# Mutating a minibinder against a secondary thiamine-phosphate synthase

The target is a secondary thiamine-phosphate synthase enzyme from Coriobacteriales.

Target sequence: MTVYKGLVRVETLAGKPTYVDVTNEVADIVSWSGIREGVVHCISCHTTCAVYSQEFDHDMTPAGDTFMQADLSDGLDRVFPEQRDWKTYRYPGLRHFEEVEGWPDAEAYLPGGDRTLLWNGDAHLRSVLVGGSQTFEVAGGRLEMNGLASIFFVDFDRTRERTRKLRVVVMGE

Starting binder: MTEEEKYKFFKKKFKKLEKYLDLKGKKQRKYAFDNFYRNSQKAYKILKAKEPELSGEEAAKKVFKQQKEGVLYFKALEKEKNQ

Predicted structure:
Amino acid sequence: MTVYKGLVRVETLAGKPTYVDVTNEVADIVSWSGIREGVVHCISCHTTCAVYSQEFDHDMTPAGDTFMQADLSDGLDRVFPEQRDWKTYRYPGLRHFEEVEGWPDAEAYLPGGDRTLLWNGDAHLRSVLVGGSQTFEVAGGRLEMNGLASIFFVDFDRTRERTRKLRVVVMGE
Amino acid sequence: MTEEEKYKFFKKKFKKLEKYLDLKGKKQRKYAFDNFYRNSQKAYKILKAKEPELSGEEAAKKVFKQQKEGVLYFKALEKEKNQ
Repeated sequence: MTVYKGLVRVETLAGKPTYVDVTNEVADIVSWSGIREGVVHCISCHTTCAVYSQEFDHDMTPAGDTFMQADLSDGLDRVFPEQRDWKTYRYPGLRHFEEVEGWPDAEAYLPGGDRTLLWNGDAHLRSVLVGGSQTFEVAGGRLEMNGLASIFFVDFDRTRERTRKLRVVVMGE
Repeated sequence: MTEEEKYKFFKKKFKKLEKYLDLKGKKQRKYAFDNFYRNSQKAYKILKAKEPELSGEEAAKKVFKQQKEGVLYFKALEKEKNQ
């Protein structure tokens, strides 16, 4: 049994969910691993982000999302609406604010002490629902998927632009 | 077409598409282009498999036409929903 670890870095947008096709990057890591038979785990390093697969969708919106992604976002907006005030969700609570405010770099997350910049409860809940990891087969030294399927990393956090990490773990022989 | 040739082609064509897109700055432009280009690569592969007689340039042109039609179709649908 061999374990090979890789990392995919994803740049994200503020103001909307960010959907990034990471299929090629995962496939490259599988190829570089030298593992011929096993699995690859694609794992978000972030509790406001998710990993999923979807069928290839030919149609794109003016924002650069597939129609399916626009539909997913609309559906998630109905279930977990954007956090716009202290009443939308119980999260974040007082202890969470105190924790972030106590960080050495607190001003980076809370410029001017503005607690509303941590109003990302919708992003956490969407991530819980969609899921933070996916597993795919490795066969013949390659990522094995439905021929039209793609792996997407999604960042649901609208509050800031971020550099995000997807951990890619290949395990097998 | 080589990956470099496809990139150059779709980057140039993306500029013609921009007037129909929601581009609110440099990062949103990069996000949209990256996603359109990834979509284009997959669509090109599918089209070439289905119609192997097409030259690479012919296939890339058909892919771009389809992408543009999709964007315009979406905008028309949004307009109807708001009437």

Every structure and binding effect here is computed; none is measured.

## Ala43 to Leu

Problem: What's the predicted binding outcome of mutating the binder's Ala43 to Leu?

Solution: A reduction. In helix 2, Ala43 rests against target Phe56. Leucine also reaches target His58, but binder Asn39 loses its contacts with target Asp57 and Met60, suggesting that the extra bulk displaces a neighbor. The starting binder remains the reference, the best design so far.

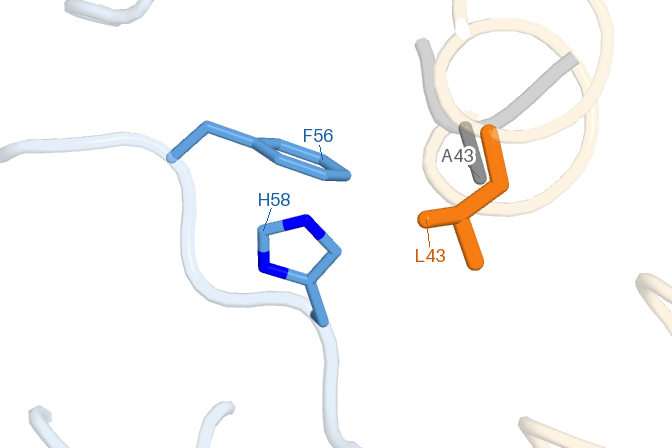
Ala43 to Leu beside target Phe56 and His58, with the old side chain gray, the new one orange and target residues blue. Each close-up shows one of several predicted models, with close polar atoms joined by dashes; the discussion ignores those that don't recur across predictions.

## Phe36 to Gln, Asn39 to Trp, Ile46 to Leu

Problem: How do these helix 2 mutations look for binding?

Solution: Poor; predicted binding deteriorates. Gln36 adds a hydrogen bond to the target's Thr61 backbone, and Trp39 and Leu46 reach target His58. However, binder Asp22 lets go of target Pro62, and binder Tyr31 loses its hydrogen bond to target Lys16. No single mutation can be blamed.

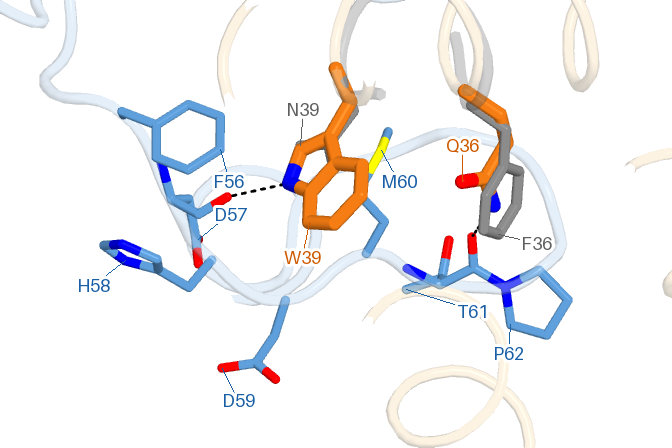
Asn39 to Trp and Phe36 to Gln along target Phe56 through Pro62.

## Arg38 to Lys

Problem: How would Arg38 to Lys change the interaction with the target?

Solution: It is predicted to strengthen it. Both side chains are positive, forming a salt bridge from helix 2 to target Glu25 and a hydrogen bond to the target's Asp21 backbone, so the contacts don't explain the gain. Lys38 joins the reference.

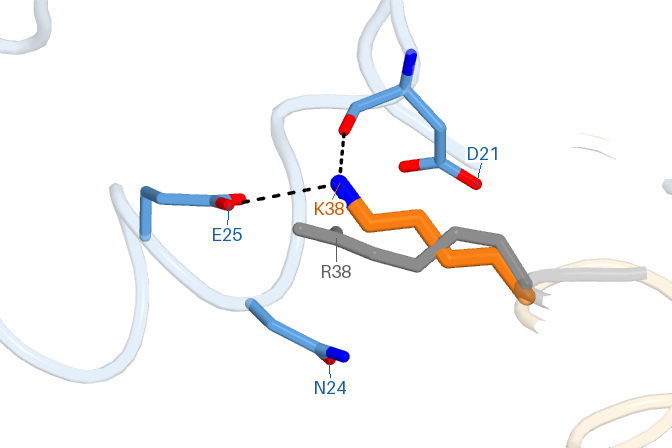
Arg38 to Lys near target Asp21, Asn24 and Glu25.

## Asn35 to Phe, Phe36 to Ile, Lys75 to Tyr

Problem: What's the binding outcome of this trio?

Solution: A large predicted reduction, with no reliable bound arrangement. In the reference, Asn35 hydrogen-bonds to the backbone of target Tyr19 and Gly64, Phe36 lies against target Met60 and Gly64, and Lys75 touches target Pro62. A phenyl ring cannot replace Asn35's polar bonds, which is one possible cause.

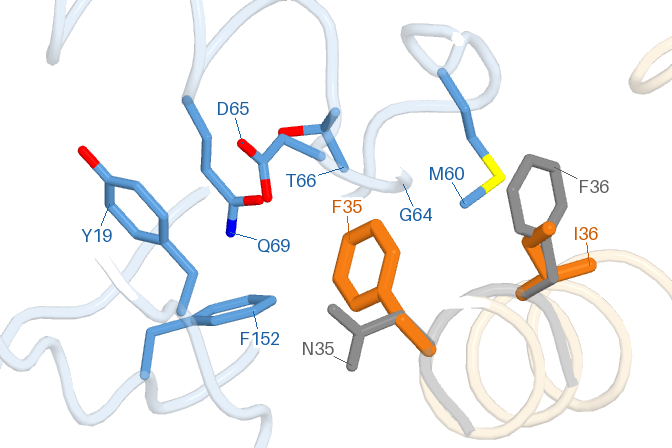
Asn35 to Phe and Phe36 to Ile near target Tyr19, Met60 and Gly64.

## Ala32 to Ile, Val63 to Ile

Problem: How does this pair of isoleucines look for binding?

Solution: Promising: predicted binding improves. Ala32 only grazes target Ala63 and Gly64, whereas isoleucine settles against them. Binder Asp22 also gains target Ala63, and binder Gln28 gains target Leu13. Position 63, in helix 3, stays off the target, so filling space at 32 is the likelier explanation. Both mutations carry forward.

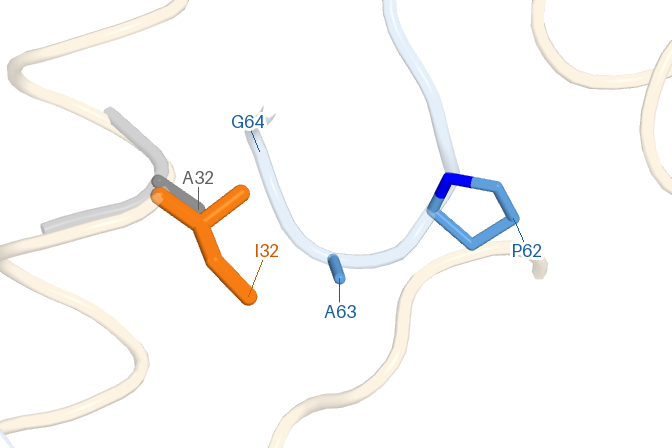
Ala32 to Ile beside target Pro62, Ala63 and Gly64.

## Ala43 to Asn, Lys45 to Glu

Problem: How would these helix 2 mutations change the interaction?

Solution: They are expected to weaken it. Asn43 keeps target Phe56 and adds a hydrogen bond to the target's His58 backbone, while position 45 has no lasting contact either way. As with leucine, outgrowing alanine may be costly, though the charge reversal could also matter.

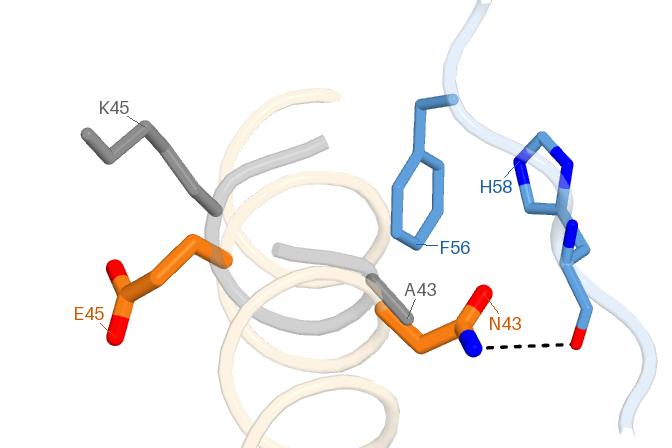
Ala43 to Asn and Lys45 to Glu, with target Phe56 and His58.

## Thr2 to Ser

Problem: What's the binding outcome of Thr2 to Ser?

Solution: No meaningful shift is predicted. The mutation removes a methyl group near the binder's N-terminus, where neither residue engages the target. The reference keeps threonine.

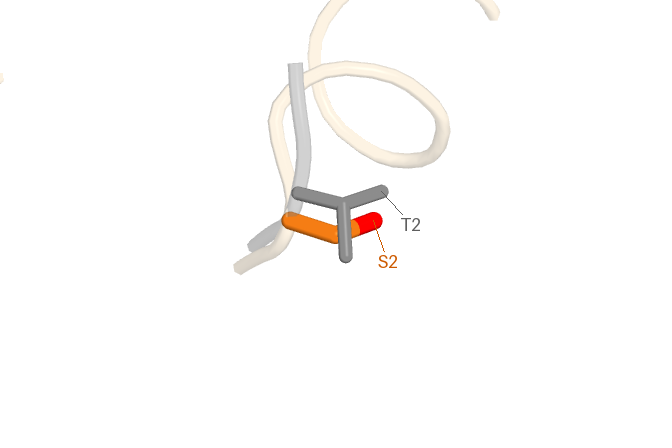
Thr2 to Ser, with no target residue close enough to draw.

## Phe74 to Tyr

Problem: How does Phe74 to Tyr look for binding?

Solution: Unremarkable, with predicted binding essentially unchanged. Either ring, projecting from helix 3, sits against target Thr61, Pro62 and Phe67, and the added hydroxyl finds no partner on the target. The reference stays.

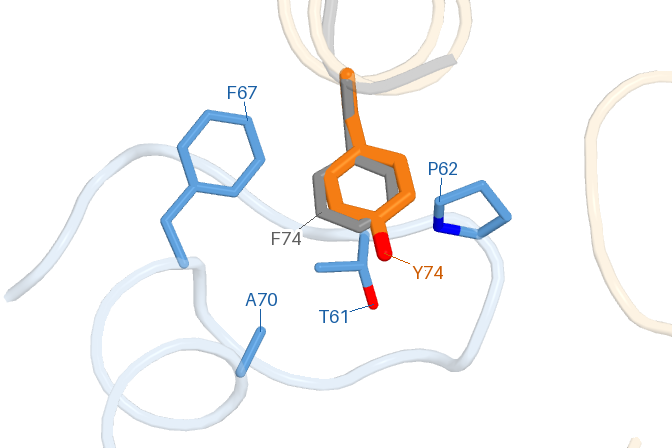
Phe74 to Tyr among target Thr61, Pro62, Phe67 and Ala70.

## Ala60 to Ile, Gln67 to Tyr, Phe74 to Tyr

Problem: How would these helix 3 mutations change the interaction?

Solution: They are predicted to strengthen it. Gln67 makes no persistent contact, but tyrosine reaches target Met60, and aromatic rings pair well with methionine. Tyr74 keeps the old contacts and is neutral alone. That points to Tyr67, although Ile60, off the interface, could help indirectly. All three enter the reference.

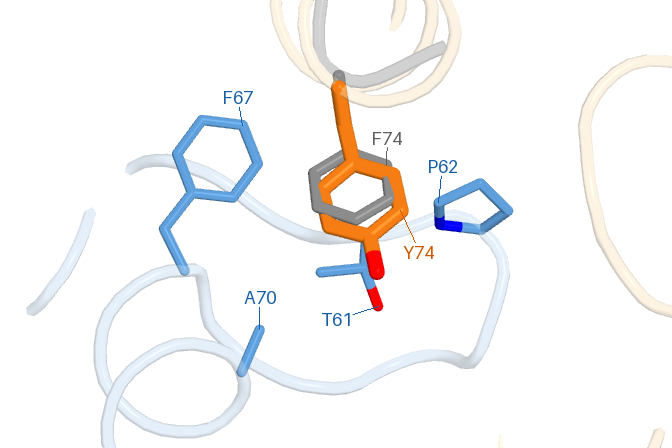
Phe74 to Tyr beside target Thr61, Pro62, Phe67 and Ala70.

## Gln28 to Gly, Tyr31 to Ile, Ile32 to Phe

Problem: What's the binding outcome of these helix 2 mutations?

Solution: A steep predicted reduction. Isoleucine keeps contact with target Leu13 and Thr18 but loses Tyr31's hydrogen bonds to target Lys16, Asp65 and the Tyr19 backbone. Gly28 nearly loses target Leu13 and may loosen the helix. Phe32 extends to target Pro62, and binder Lys27 gains a salt bridge to target Glu11, but these apparently cannot compensate.

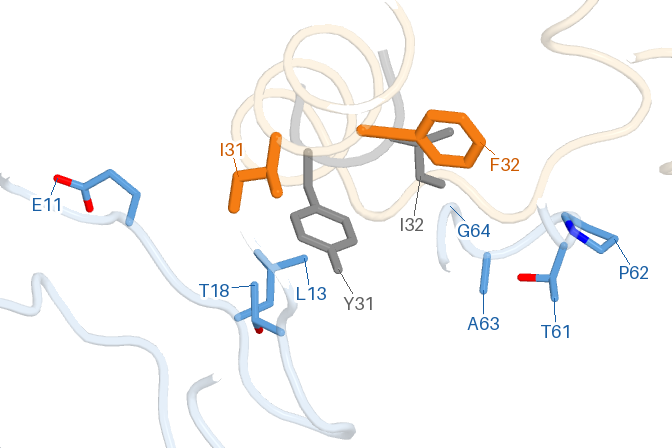
Tyr31 to Ile and Ile32 to Phe near target Leu13, Thr18 and Pro62 through Gly64.

## Phe36 to Arg

Problem: How does Phe36 to Arg look for binding?

Solution: Very poor; predicted binding deteriorates sharply, and the binder can no longer be placed with confidence. Phe36 covers target Met60 and Gly64, a patch with no charge to complement arginine. The glutamine and isoleucine variants also fare badly, albeit alongside other mutations, so the ring itself probably matters.

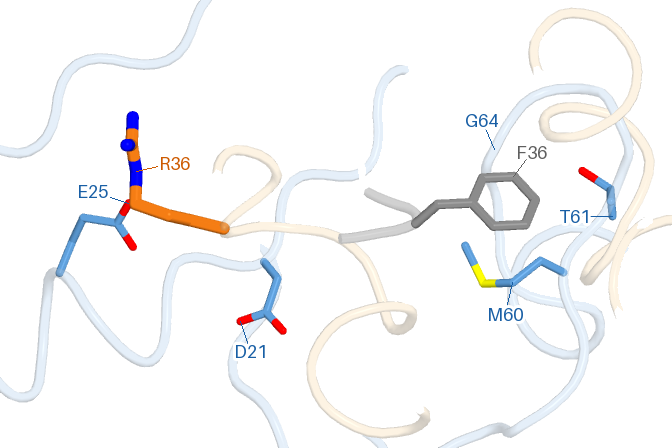
Phe36 to Arg, overlaid on the reference pose, near target Met60, Thr61 and Gly64.

## Leu21 to Ala

Problem: How would Leu21 to Ala change the interaction?

Solution: It is predicted to weaken it. From a binder loop, Leu21 leans on the nonpolar ring of target Pro62, which alanine scarcely reaches. Binder Asp22 also loses target Ala63, and binder Phe36 loses target Gly64, suggesting that leucine helps seat this region.

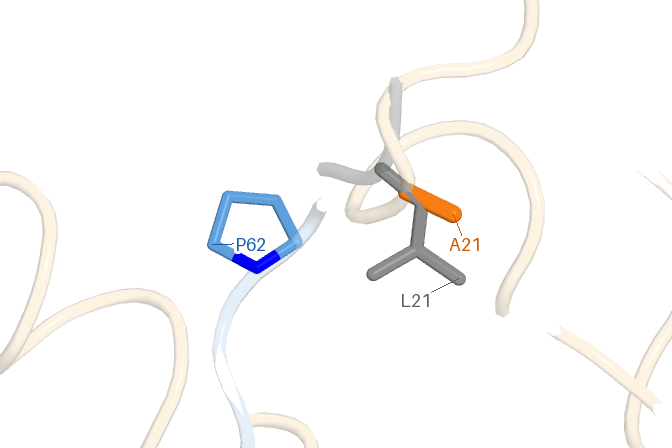
Leu21 to Ala beside target Pro62.

## Tyr67 to Ala, Lys75 to Arg

Problem: What's the binding outcome of this helix 3 pair?

Solution: A predicted reduction. Alanine gives up Tyr67's contact with target Met60, while Arg75 touches target Pro62 as lysine does. This fits a useful role for Tyr67 without isolating it.

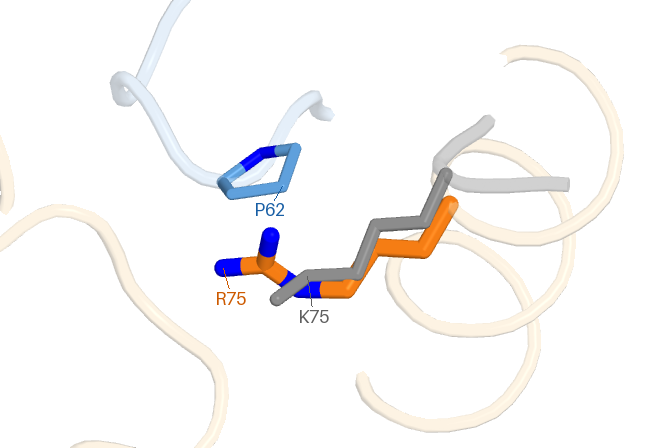
Lys75 to Arg beside target Pro62.

## Lys38 to Tyr, Gln41 to Pro

Problem: How does this helix 2 pair look for binding?

Solution: Very poor; predicted binding falls steeply, with no dependable pose. Tyrosine lacks the charge that pairs Lys38 with target Glu25. Gln41 only brushes target Asn24, but proline has no backbone NH and tends to break helices. Either could be responsible.

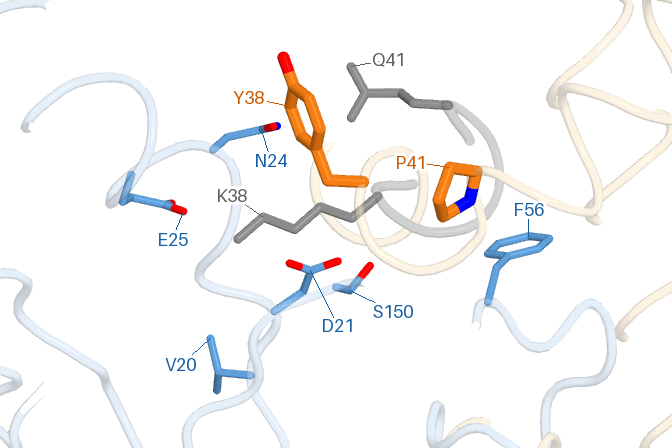
Lys38 to Tyr and Gln41 to Pro, overlaid on the reference pose, near target Asp21, Asn24 and Glu25.

## Leu21 to Val, Ile32 to Met, Ile46 to Leu

Problem: How would these nonpolar swaps change the interaction?

Solution: They are expected to weaken it. Each position keeps its target partners: Pro62 for 21, Ala63 and Gly64 for 32, and Phe56 and Leu148 for 46. Binder Asp22 loses target Ala63, and binder Lys42 trades a hydrogen bond to target Ala149 for a salt bridge with target Asp21. Shape may matter, but the contacts give no clear cause.

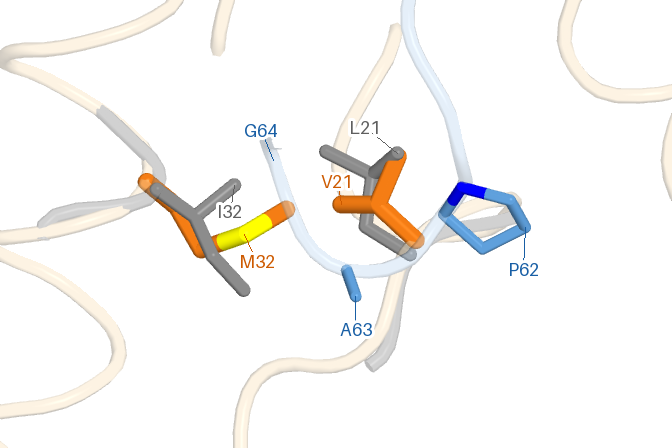
Ile32 to Met and Leu21 to Val beside target Pro62, Ala63 and Gly64.

## Leu21 to Ile, Gly70 to Asp, Tyr73 to Leu

Problem: What's the binding outcome of this combination?

Solution: A large predicted reduction. Replacing tiny Gly70 in helix 3 with aspartate adds a hydrogen bond to the target's Met60 backbone but puts a negative charge beside target Asp59, a likely repulsion. Leu73 loses Tyr73's contact with target Phe67. Ile21 still touches target Pro62, but binder Asp22 loses its backbone hydrogen bond there.

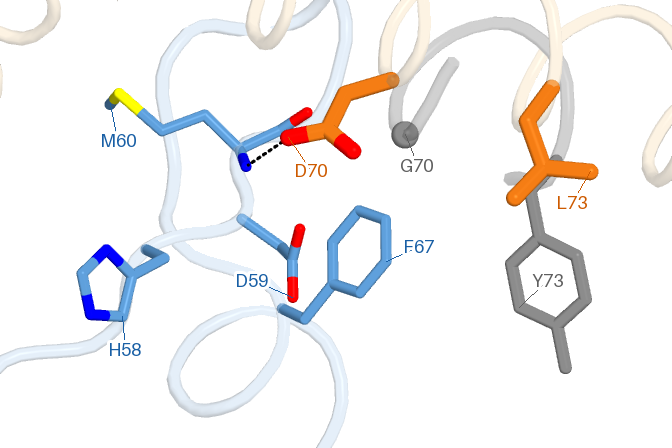
Gly70 to Asp and Tyr73 to Leu near target Asp59, Met60 and Phe67.

## Lys38 to Arg, Asn39 to His, Tyr74 to Phe

Problem: How do these mutations look for binding?

Solution: Unremarkable, with predicted binding about the same. Arg38 only skims target Asp21 and Glu25, which Lys38 holds. His39 keeps asparagine's contacts and adds target His58, while Phe74 adds target Ala70. Gains and losses may cancel, and the reference stands.

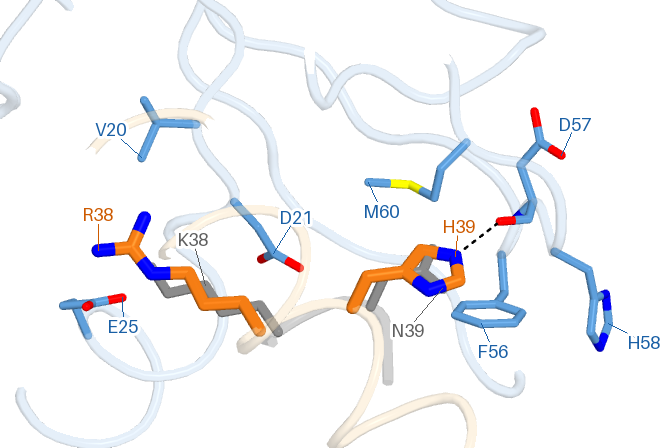
Asn39 to His and Lys38 to Arg near target Asp21, Glu25 and Phe56 through His58.

## What this target wants

The best design carries Ile32, Lys38, Ile60, Ile63, Tyr67 and Tyr74. It is predicted to bind far better than the starting binder, with a confidently modelled interface.

Final binder: MTEEEKYKFFKKKFKKLEKYLDLKGKKQRKYIFDNFYKNSQKAYKILKAKEPELSGEEAIKKIFKQYKEGVLYYKALEKEKNQ

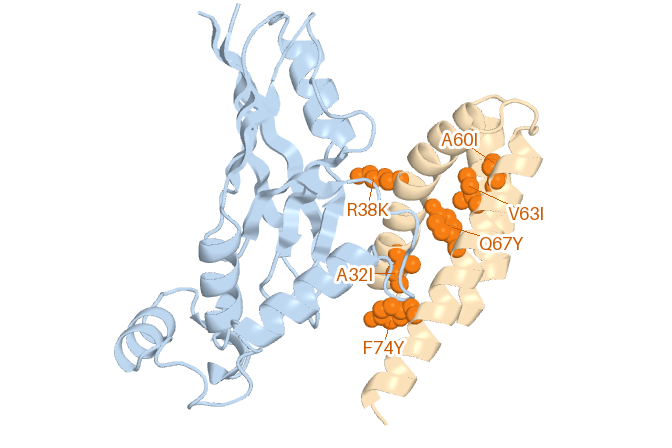
The final complex, with the target pale blue, the binder pale orange and mutated side chains as orange spheres.

The predictions favor nonpolar cover for the target's Met60 to Gly64 loop, from binder Leu21, Ile32, Phe36, Tyr67 and either Phe or Tyr at 74. Nearby, binder Tyr73 meets target Phe67, while binder Ala43 and Ile46 lie against target Phe56.

They also favor polar anchors along helix 2: Tyr31 for target Lys16 and Asp65, Asn35 for the target's Tyr19 and Gly64 backbone, Lys38 for target Glu25, and Asn39, or perhaps histidine, for the target's Asp57 backbone.

The clearest things to avoid in the binder are arginine at 36, shrinking Leu21 and enlarging Ala43. Proline in helix 2 and an acid beside target Asp59 also look unfavorable, though both appear only alongside other mutations.